The target is profilin from Cryptosporidium.

Target sequence: MASAWDNLLKEWLIDTKTVCLAGLCSISSHSIYAACSDEGDPWKELIKEDHEVNVTQVDGVSEAPETVNELSTIISAVSEGSSPKGVWVGGKQYRIISVEKGFEQNNINVIFCTRNQGGCFLVDTGNDNVVICVYDETKNQVAGNCKKNALVFAEYLAAQGY

Starting nanobody (VHH), numbered sequentially along the chain: DVQLVESGGGLVQPGGSLRLSCAASGRTDSIAVTGWFRQAPGKAREFVVAIDLLGKTYDAVSLEGRFTISRDNAKNTVYLQINSLRPEDTAVYYCASSTRPRGHNAYDEEYYDYWGQGTLVTVSS

In silico complex, binder last:
Amino acid sequence: MASAWDNLLKEWLIDTKTVCLAGLCSISSHSIYAACSDEGDPWKELIKEDHEVNVTQVDGVSEAPETVNELSTIISAVSEGSSPKGVWVGGKQYRIISVEKGFEQNNINVIFCTRNQGGCFLVDTGNDNVVICVYDETKNQVAGNCKKNALVFAEYLAAQGY
Amino acid sequence: DVQLVESGGGLVQPGGSLRLSCAASGRTDSIAVTGWFRQAPGKAREFVVAIDLLGKTYDAVSLEGRFTISRDNAKNTVYLQINSLRPEDTAVYYCASSTRPRGHNAYDEEYYDYWGQGTLVTVSS
């Protein structure tokens, strides 16, 4: 049964048909507290268990496994503007394309990430809350519409102190 | 499912104040909007005030700010403070809740999924 926060994501984001997967997380608690998707189980779609990636070592030749915690990569992206292991959402890797700080003269920070045939926006409301919005180009969703709706929602949260 | 129980009604003098409580139980994490309605004898039930998930309030304009809604999340309880009571405030007051988070429909009875039994407020003439 969906929580009120899950339904907030549904009405503001998923129902626009511009976002296929959405989440809310708290930076300080290091936790996701809401999830919604257009298909499947939102929680399974949004976050996967830790996994390993092979990272080329300083010798330029050897590789060693490093653990990826997906939520940590999301928080690193919004807090630091970078994530050396990539940004991971729902088992998929994204690359950061742009970082916008203080969007529209407020504390809202926007991290735009892309991958083949899709992307995501990570929007820090400035009040410990991060909005996660994923779009899928195979569903005719595009970055511009996803960004617009993610920002509208993040500004709504920020106006209420979230 | 959500269960709502109102309390705090009673007989009061004109000009007095009263605080009604709405205690929620069950799936309280699904509550997005809580509202108060009232029904005077022989009249249709009317919207009084509501509060949404984020704390934004929605007031009936005709009530001149005499009705204040507040929420205590730790107790899963919503309150209605009624000030400067008038005889026309005599009514059964109902608490209602909705799982739908956008409160722009808060004044519409159709958008509330769960209702309490009501508590009677009588303002003596």

All structures and binding effects described here were computed, and none was measured.

## Mutant 1: L53F, R100S, E110D

Together, L53F, R100S and E110D were predicted to boost binding greatly, making this mutant the current lead. In the binder's CDR2, Leu53 had rested against target Ala4 and Trp5. The larger phenylalanine kept both and reached Leu8, plausibly covering more of this hydrophobic helix face. In CDR3, Arg100 had only grazed target Glu11, while Ser100 and both versions of residue 110 made no persistent contact.

Elsewhere, binder Arg102 gained a salt bridge to Glu11 but left Trp12, and binder Leu54 lost touch with target Leu157. Phe53 offered the simplest explanation, though no change was tested alone.

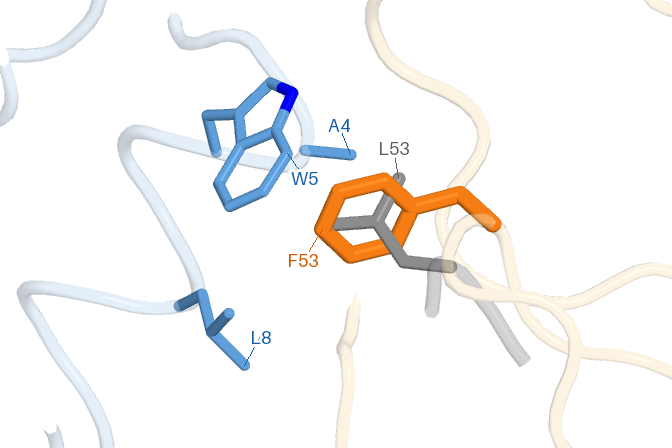
L53F beside target Ala4, Trp5 and Leu8, with the old side chain gray, the new one orange and target residues blue. In every panel, a dashed line is a polar contact in that particular model; a bond that most other predictions lack is treated as absent in the text.

## Mutant 2: A32R, P101R

With A32R and P101R, predicted affinity fell far below that of the current lead. Ala32 in CDR1 had just brushed target Ala4, and Pro101 in CDR3 had nestled against Asn7, Leu8 and Glu11. The mutant could not be placed reliably on the target. Long, charged arginines probably suited these close quarters poorly, but either could have been responsible.

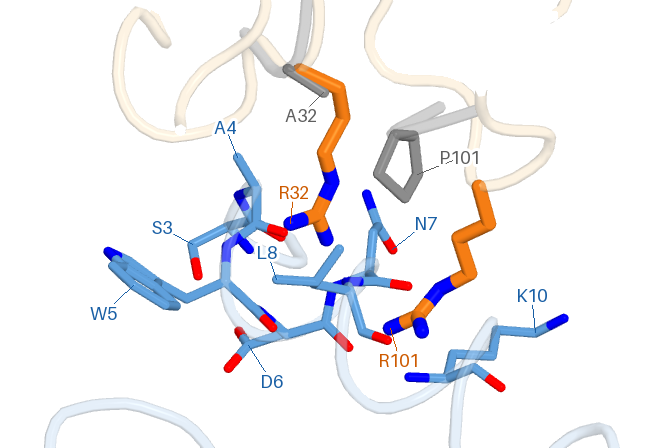
P101R and A32R laid onto the earlier pose, near target Ala4, Asn7 and Leu8.

## Mutant 3: I31L, F53L

Combining I31L with F53L made the nanobody much less likely to bind, by the model, and left its pose uncertain. Ile31 in CDR1 had only skimmed target Ala4. Restoring Leu53 removed the ring that reached Leu8, consistent with that contact mattering. The starting design had docked with leucine there, however, so I31L may also have contributed.

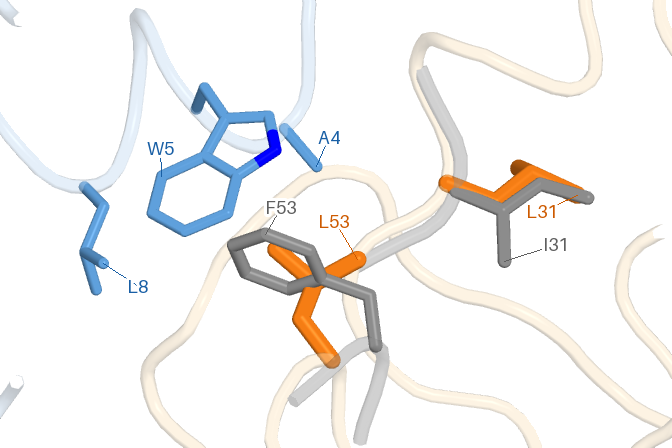
F53L and I31L laid onto the earlier pose, with target Ala4, Trp5 and Leu8.

## Mutant 4: P101T

On its own, P101T was computed to be favorable, and this became the current lead. Threonine preserved proline's packing against target Asn7 and Leu8, and formed hydrogen bonds to Glu11 through both backbone and side chain. Proline has neither a backbone NH nor a hydroxyl to offer a carboxylate, so these donors probably explained the gain. Next door, binder Arg102 picked up a salt bridge to target Asp15.

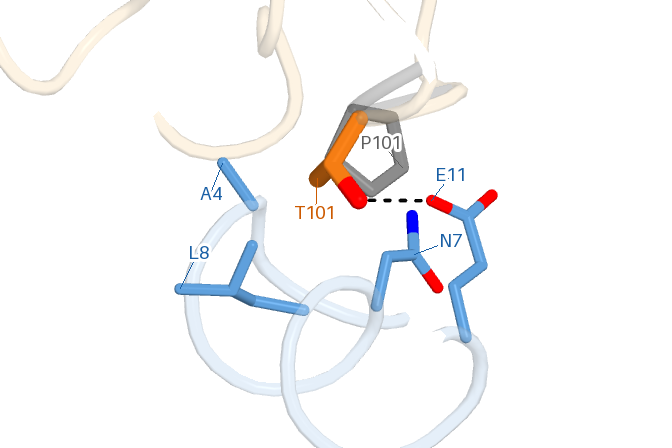
P101T with target Ala4, Asn7, Leu8 and Glu11.

## Mutant 5: S30I, F53V

The pair S30I and F53V was far inferior to the current lead by the score, and no dependable pose emerged. Ser30 in CDR1 had lain against target Met1. Valine is short and branches near the backbone, so it probably could not span Ala4, Trp5 and Leu8 as Phe53 had. The effect of the bulkier Ile30 could not be separated from this.

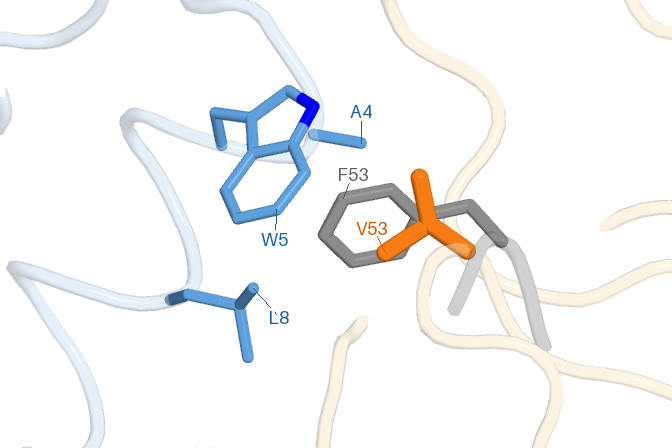
F53V beside target Ala4, Trp5 and Leu8.

## Mutant 6: R27Y, Y107P

Predicted affinity rose with R27Y and Y107P, and both were carried into the current lead. In CDR1, Arg27 had touched target Met1 and hydrogen-bonded to its backbone. Tyrosine did the same and extended the packing to Ala2, its flat ring perhaps giving the nonpolar N-terminus a better resting surface. CDR3 residue 107 made no lasting target contact before or after, although proline may have influenced the loop's shape.

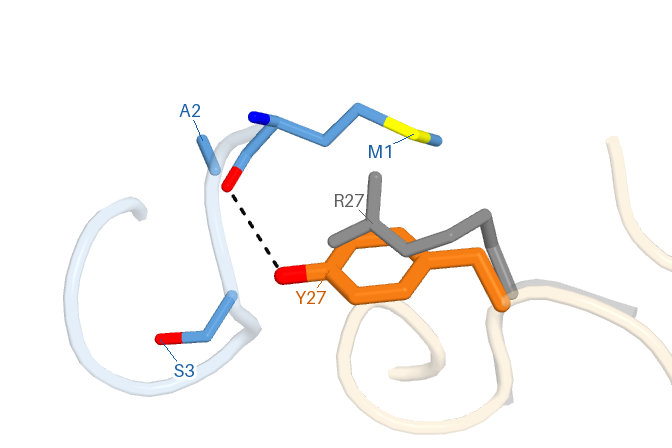
R27Y next to target Met1, Ala2 and Ser3.

## Mutant 7: Y27R, S30F

Y27R with S30F was predicted to diminish binding sharply, so the current lead stood. Phe30 settled against target Met1, Ala2 and Ser3, where serine had made only glancing contact. The restored Arg27, though, had no stable contact, giving up the hydrogen bond and packing of Tyr27. Since arginine had reached Met1 earlier, the new ring may have displaced it.

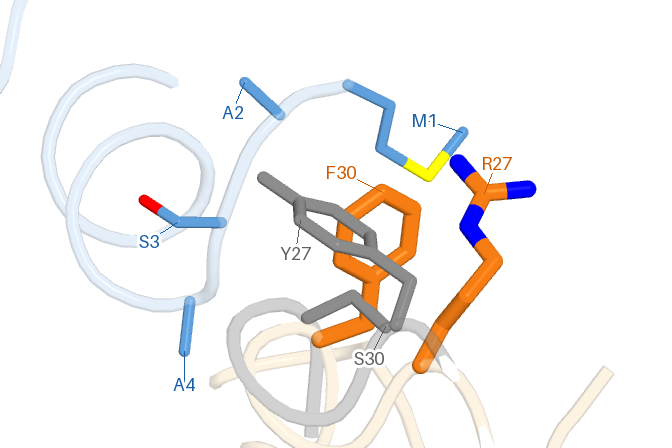
S30F and Y27R near target Met1, Ala2, Ser3 and Ala4.

## Mutant 8: Y27Q, S30A, F53D

The combination of Y27Q, S30A and F53D was computed to be highly unfavorable, with no trustworthy pose. It removed the binder's rings from both the target's N-terminus and the Ala4, Trp5 and Leu8 patch, and trimmed the lightly engaged Ser30. Burying aspartate against nonpolar side chains is costly, which made F53D a likely but unproven culprit.

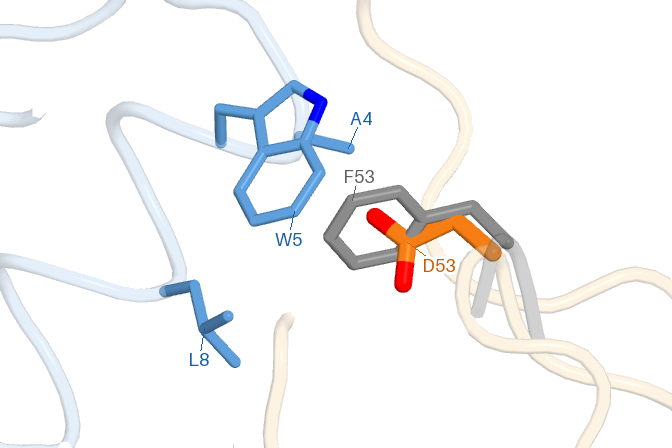
F53D laid onto the earlier pose, facing target Ala4, Trp5 and Leu8.

## Mutant 9: L54Y, K56L, R102D

By the model, a mutant carrying L54Y, K56L and R102D was far less likely to bind, and its position was unresolved. In CDR2, Leu54 had sat among target Trp5, Tyr156 and Tyr162, where tyrosine may have been too large. Lys56 had merely grazed Gln160. R102D replaced the partner of target Asp15 with a like charge, presumably repelling both it and Glu11. The damage could not be apportioned.

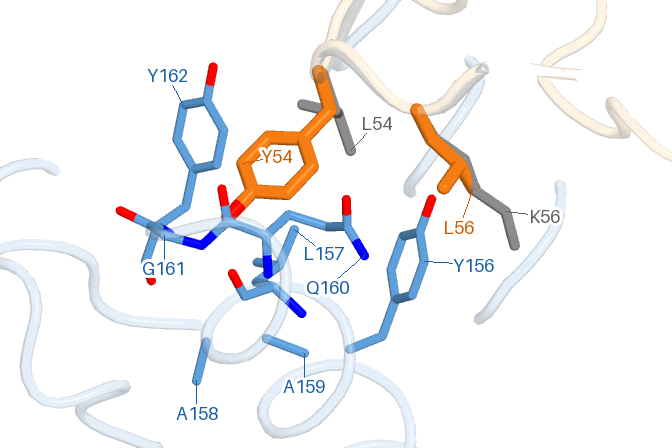
L54Y and K56L laid onto the earlier pose, near target Tyr156, Gln160 and Tyr162.

## Mutant 10: F53Y

F53Y alone sent predicted affinity steeply down from the current lead. The only addition was a hydroxyl on the ring that had met target Ala4, Trp5 and Leu8, yet the model no longer docked the nanobody with confidence. This suggested a snug, nonpolar site with no room or no hydrogen-bond partner for that group.

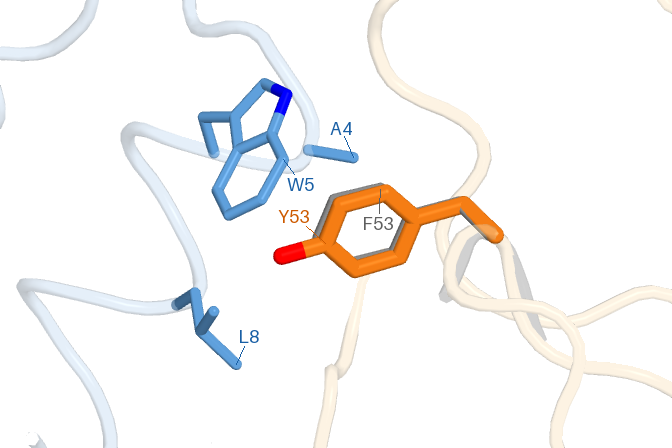
F53Y beside target Ala4, Trp5 and Leu8.

## Mutant 11: D29L, A32L, T101I

Introducing D29L, A32L and T101I gave a design far inferior by the score, without a credible pose. Isoleucine lacks the hydroxyl that Thr101 had offered target Glu11, and Leu32 added bulk near Ala4. CDR1's Asp29 had formed a backbone-to-backbone hydrogen bond with Ala4, which leucine could in principle keep, so any harm there may have come through loop shape. None of these effects was isolated.

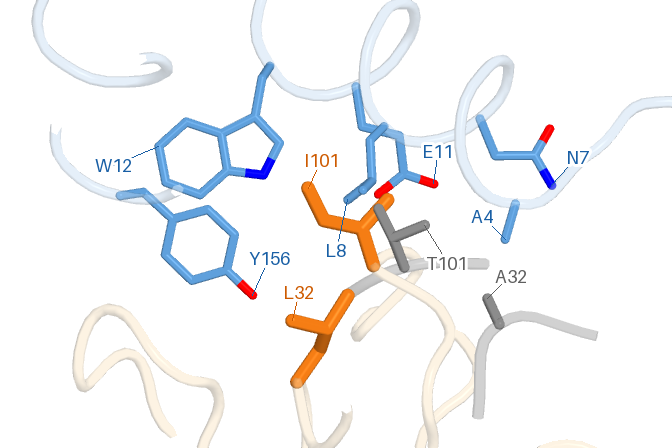
T101I and A32L, with target residues including Ala4, Asn7, Leu8 and Glu11.

## Mutant 12: R102Y

The single change R102Y was predicted to diminish binding and was not kept. Arg102 had leaned on target Glu11 and formed a salt bridge with Asp15, whereas Tyr102 offered only a backbone hydrogen bond to Glu11. The nanobody still docked, suggesting that the positive charge helped at this acidic patch without being essential to the pose.

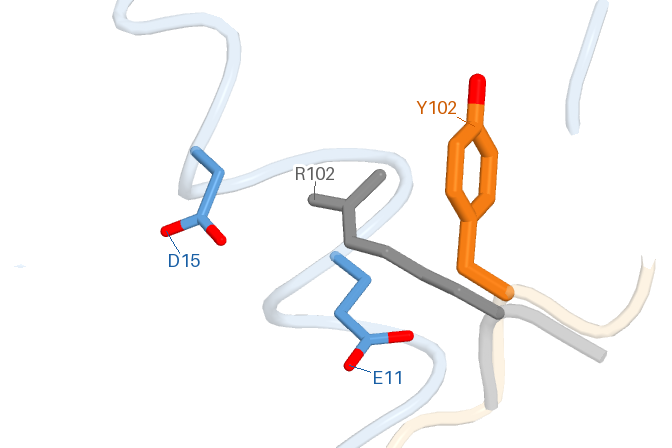
R102Y with target Glu11 and Asp15.

## Mutant 13: Y27S, S100Y

Y27S plus S100Y was computed to be strongly unfavorable against the current lead. Ser27 still touched target Met1 but lost the hydrogen bond and the Ala2 contact. Ser100 had by now acquired a hydrogen bond to Glu11, which Tyr100 traded for packing.

Around them, binder Ser30 met Met1, Thr101 pressed against Glu11, and Arg102 hydrogen-bonded to the Glu11 backbone while losing its Asp15 salt bridge. The new contacts apparently did not repay those lost.

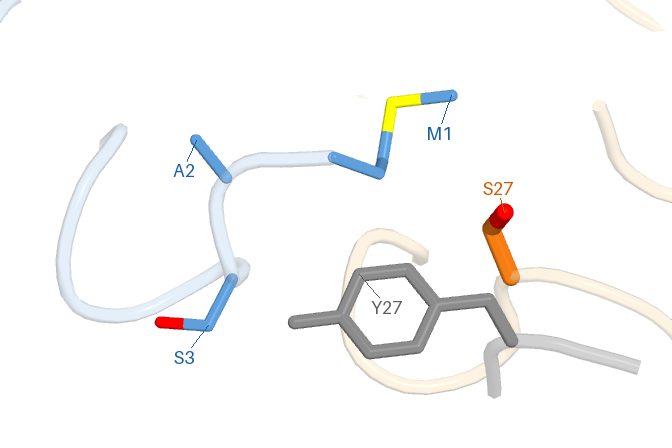
Y27S next to target Met1, Ala2 and Ser3.

## Mutant 14: D29E, D52N, S100G

Predicted affinity dropped heavily with D29E, D52N and S100G, and no pose was convincing. Glycine removed Ser100's hydroxyl beside target Glu11 and may have loosened CDR3. The other changes were conservative, at Asp29, which held Ala4 through its backbone, and at CDR2's Asp52, which scarcely reached Tyr156. The contacts did not fully explain so large a loss.

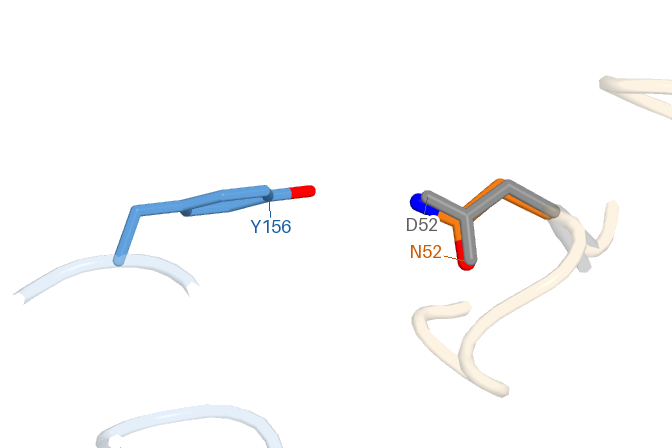
D52N laid onto the earlier pose, near target Tyr156.

## Mutant 15: L54K

L54K by itself left the nanobody much less likely to bind, by the model, with no well-defined pose. Leu54 had tucked against target Trp5, Tyr156 and Tyr162. Lysine probably forced a charge into that aromatic cluster, where shedding its water would be costly.

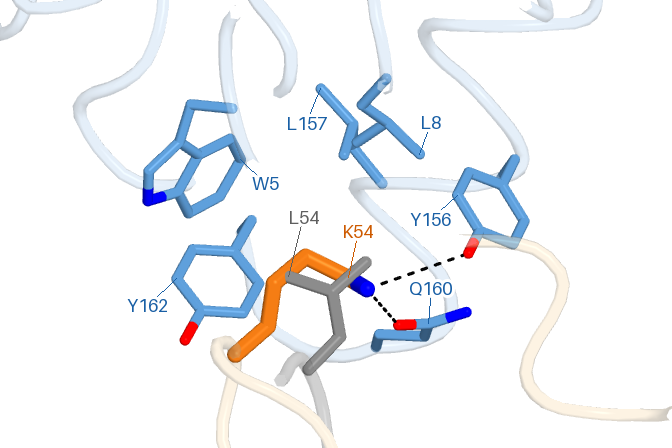
L54K among target Trp5, Leu8, Tyr156, Leu157, Gln160 and Tyr162.

## The final design

Mutant 6 was the best overall, carrying R27Y, L53F, R100S, P101T, Y107P and E110D. It was far superior to the start by the score, and its interface was predicted with confidence.

Final sequence: DVQLVESGGGLVQPGGSLRLSCAASGYTDSIAVTGWFRQAPGKAREFVVAIDFLGKTYDAVSLEGRFTISRDNAKNTVYLQINSLRPEDTAVYYCASSTSTRGHNAPDEDYYDYWGQGTLVTVSS

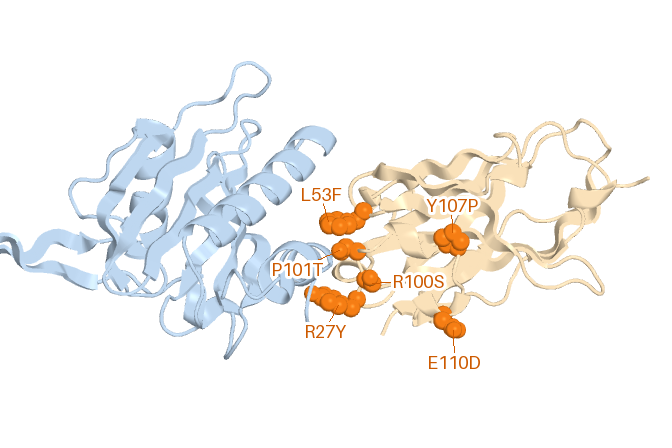
The whole final complex, with the target pale blue, the binder pale orange and side chains that differ from the start as orange spheres.

The predictions favored a hydrophobic CDR2, with binder Phe53 against target Ala4, Trp5 and Leu8, and Leu54 against Trp5, Tyr156 and Tyr162. In CDR3, they favored small hydroxyl-bearing residues at 100 and 101 for target Glu11, and arginine at 102 for Asp15. In CDR1, Tyr27 appeared to suit target Met1 and Ala2. Backbone hydrogen bonds from binder Asp29 to Ala4 and from Thr99 to Asn7 completed the interface.

The clearest things to avoid were a hydroxyl on the ring at 53, lysine at 54 and loss of the charge at 102. Smaller residues at 53 and extra bulk at 30 or 32 were also disfavored, though only in combination with other changes.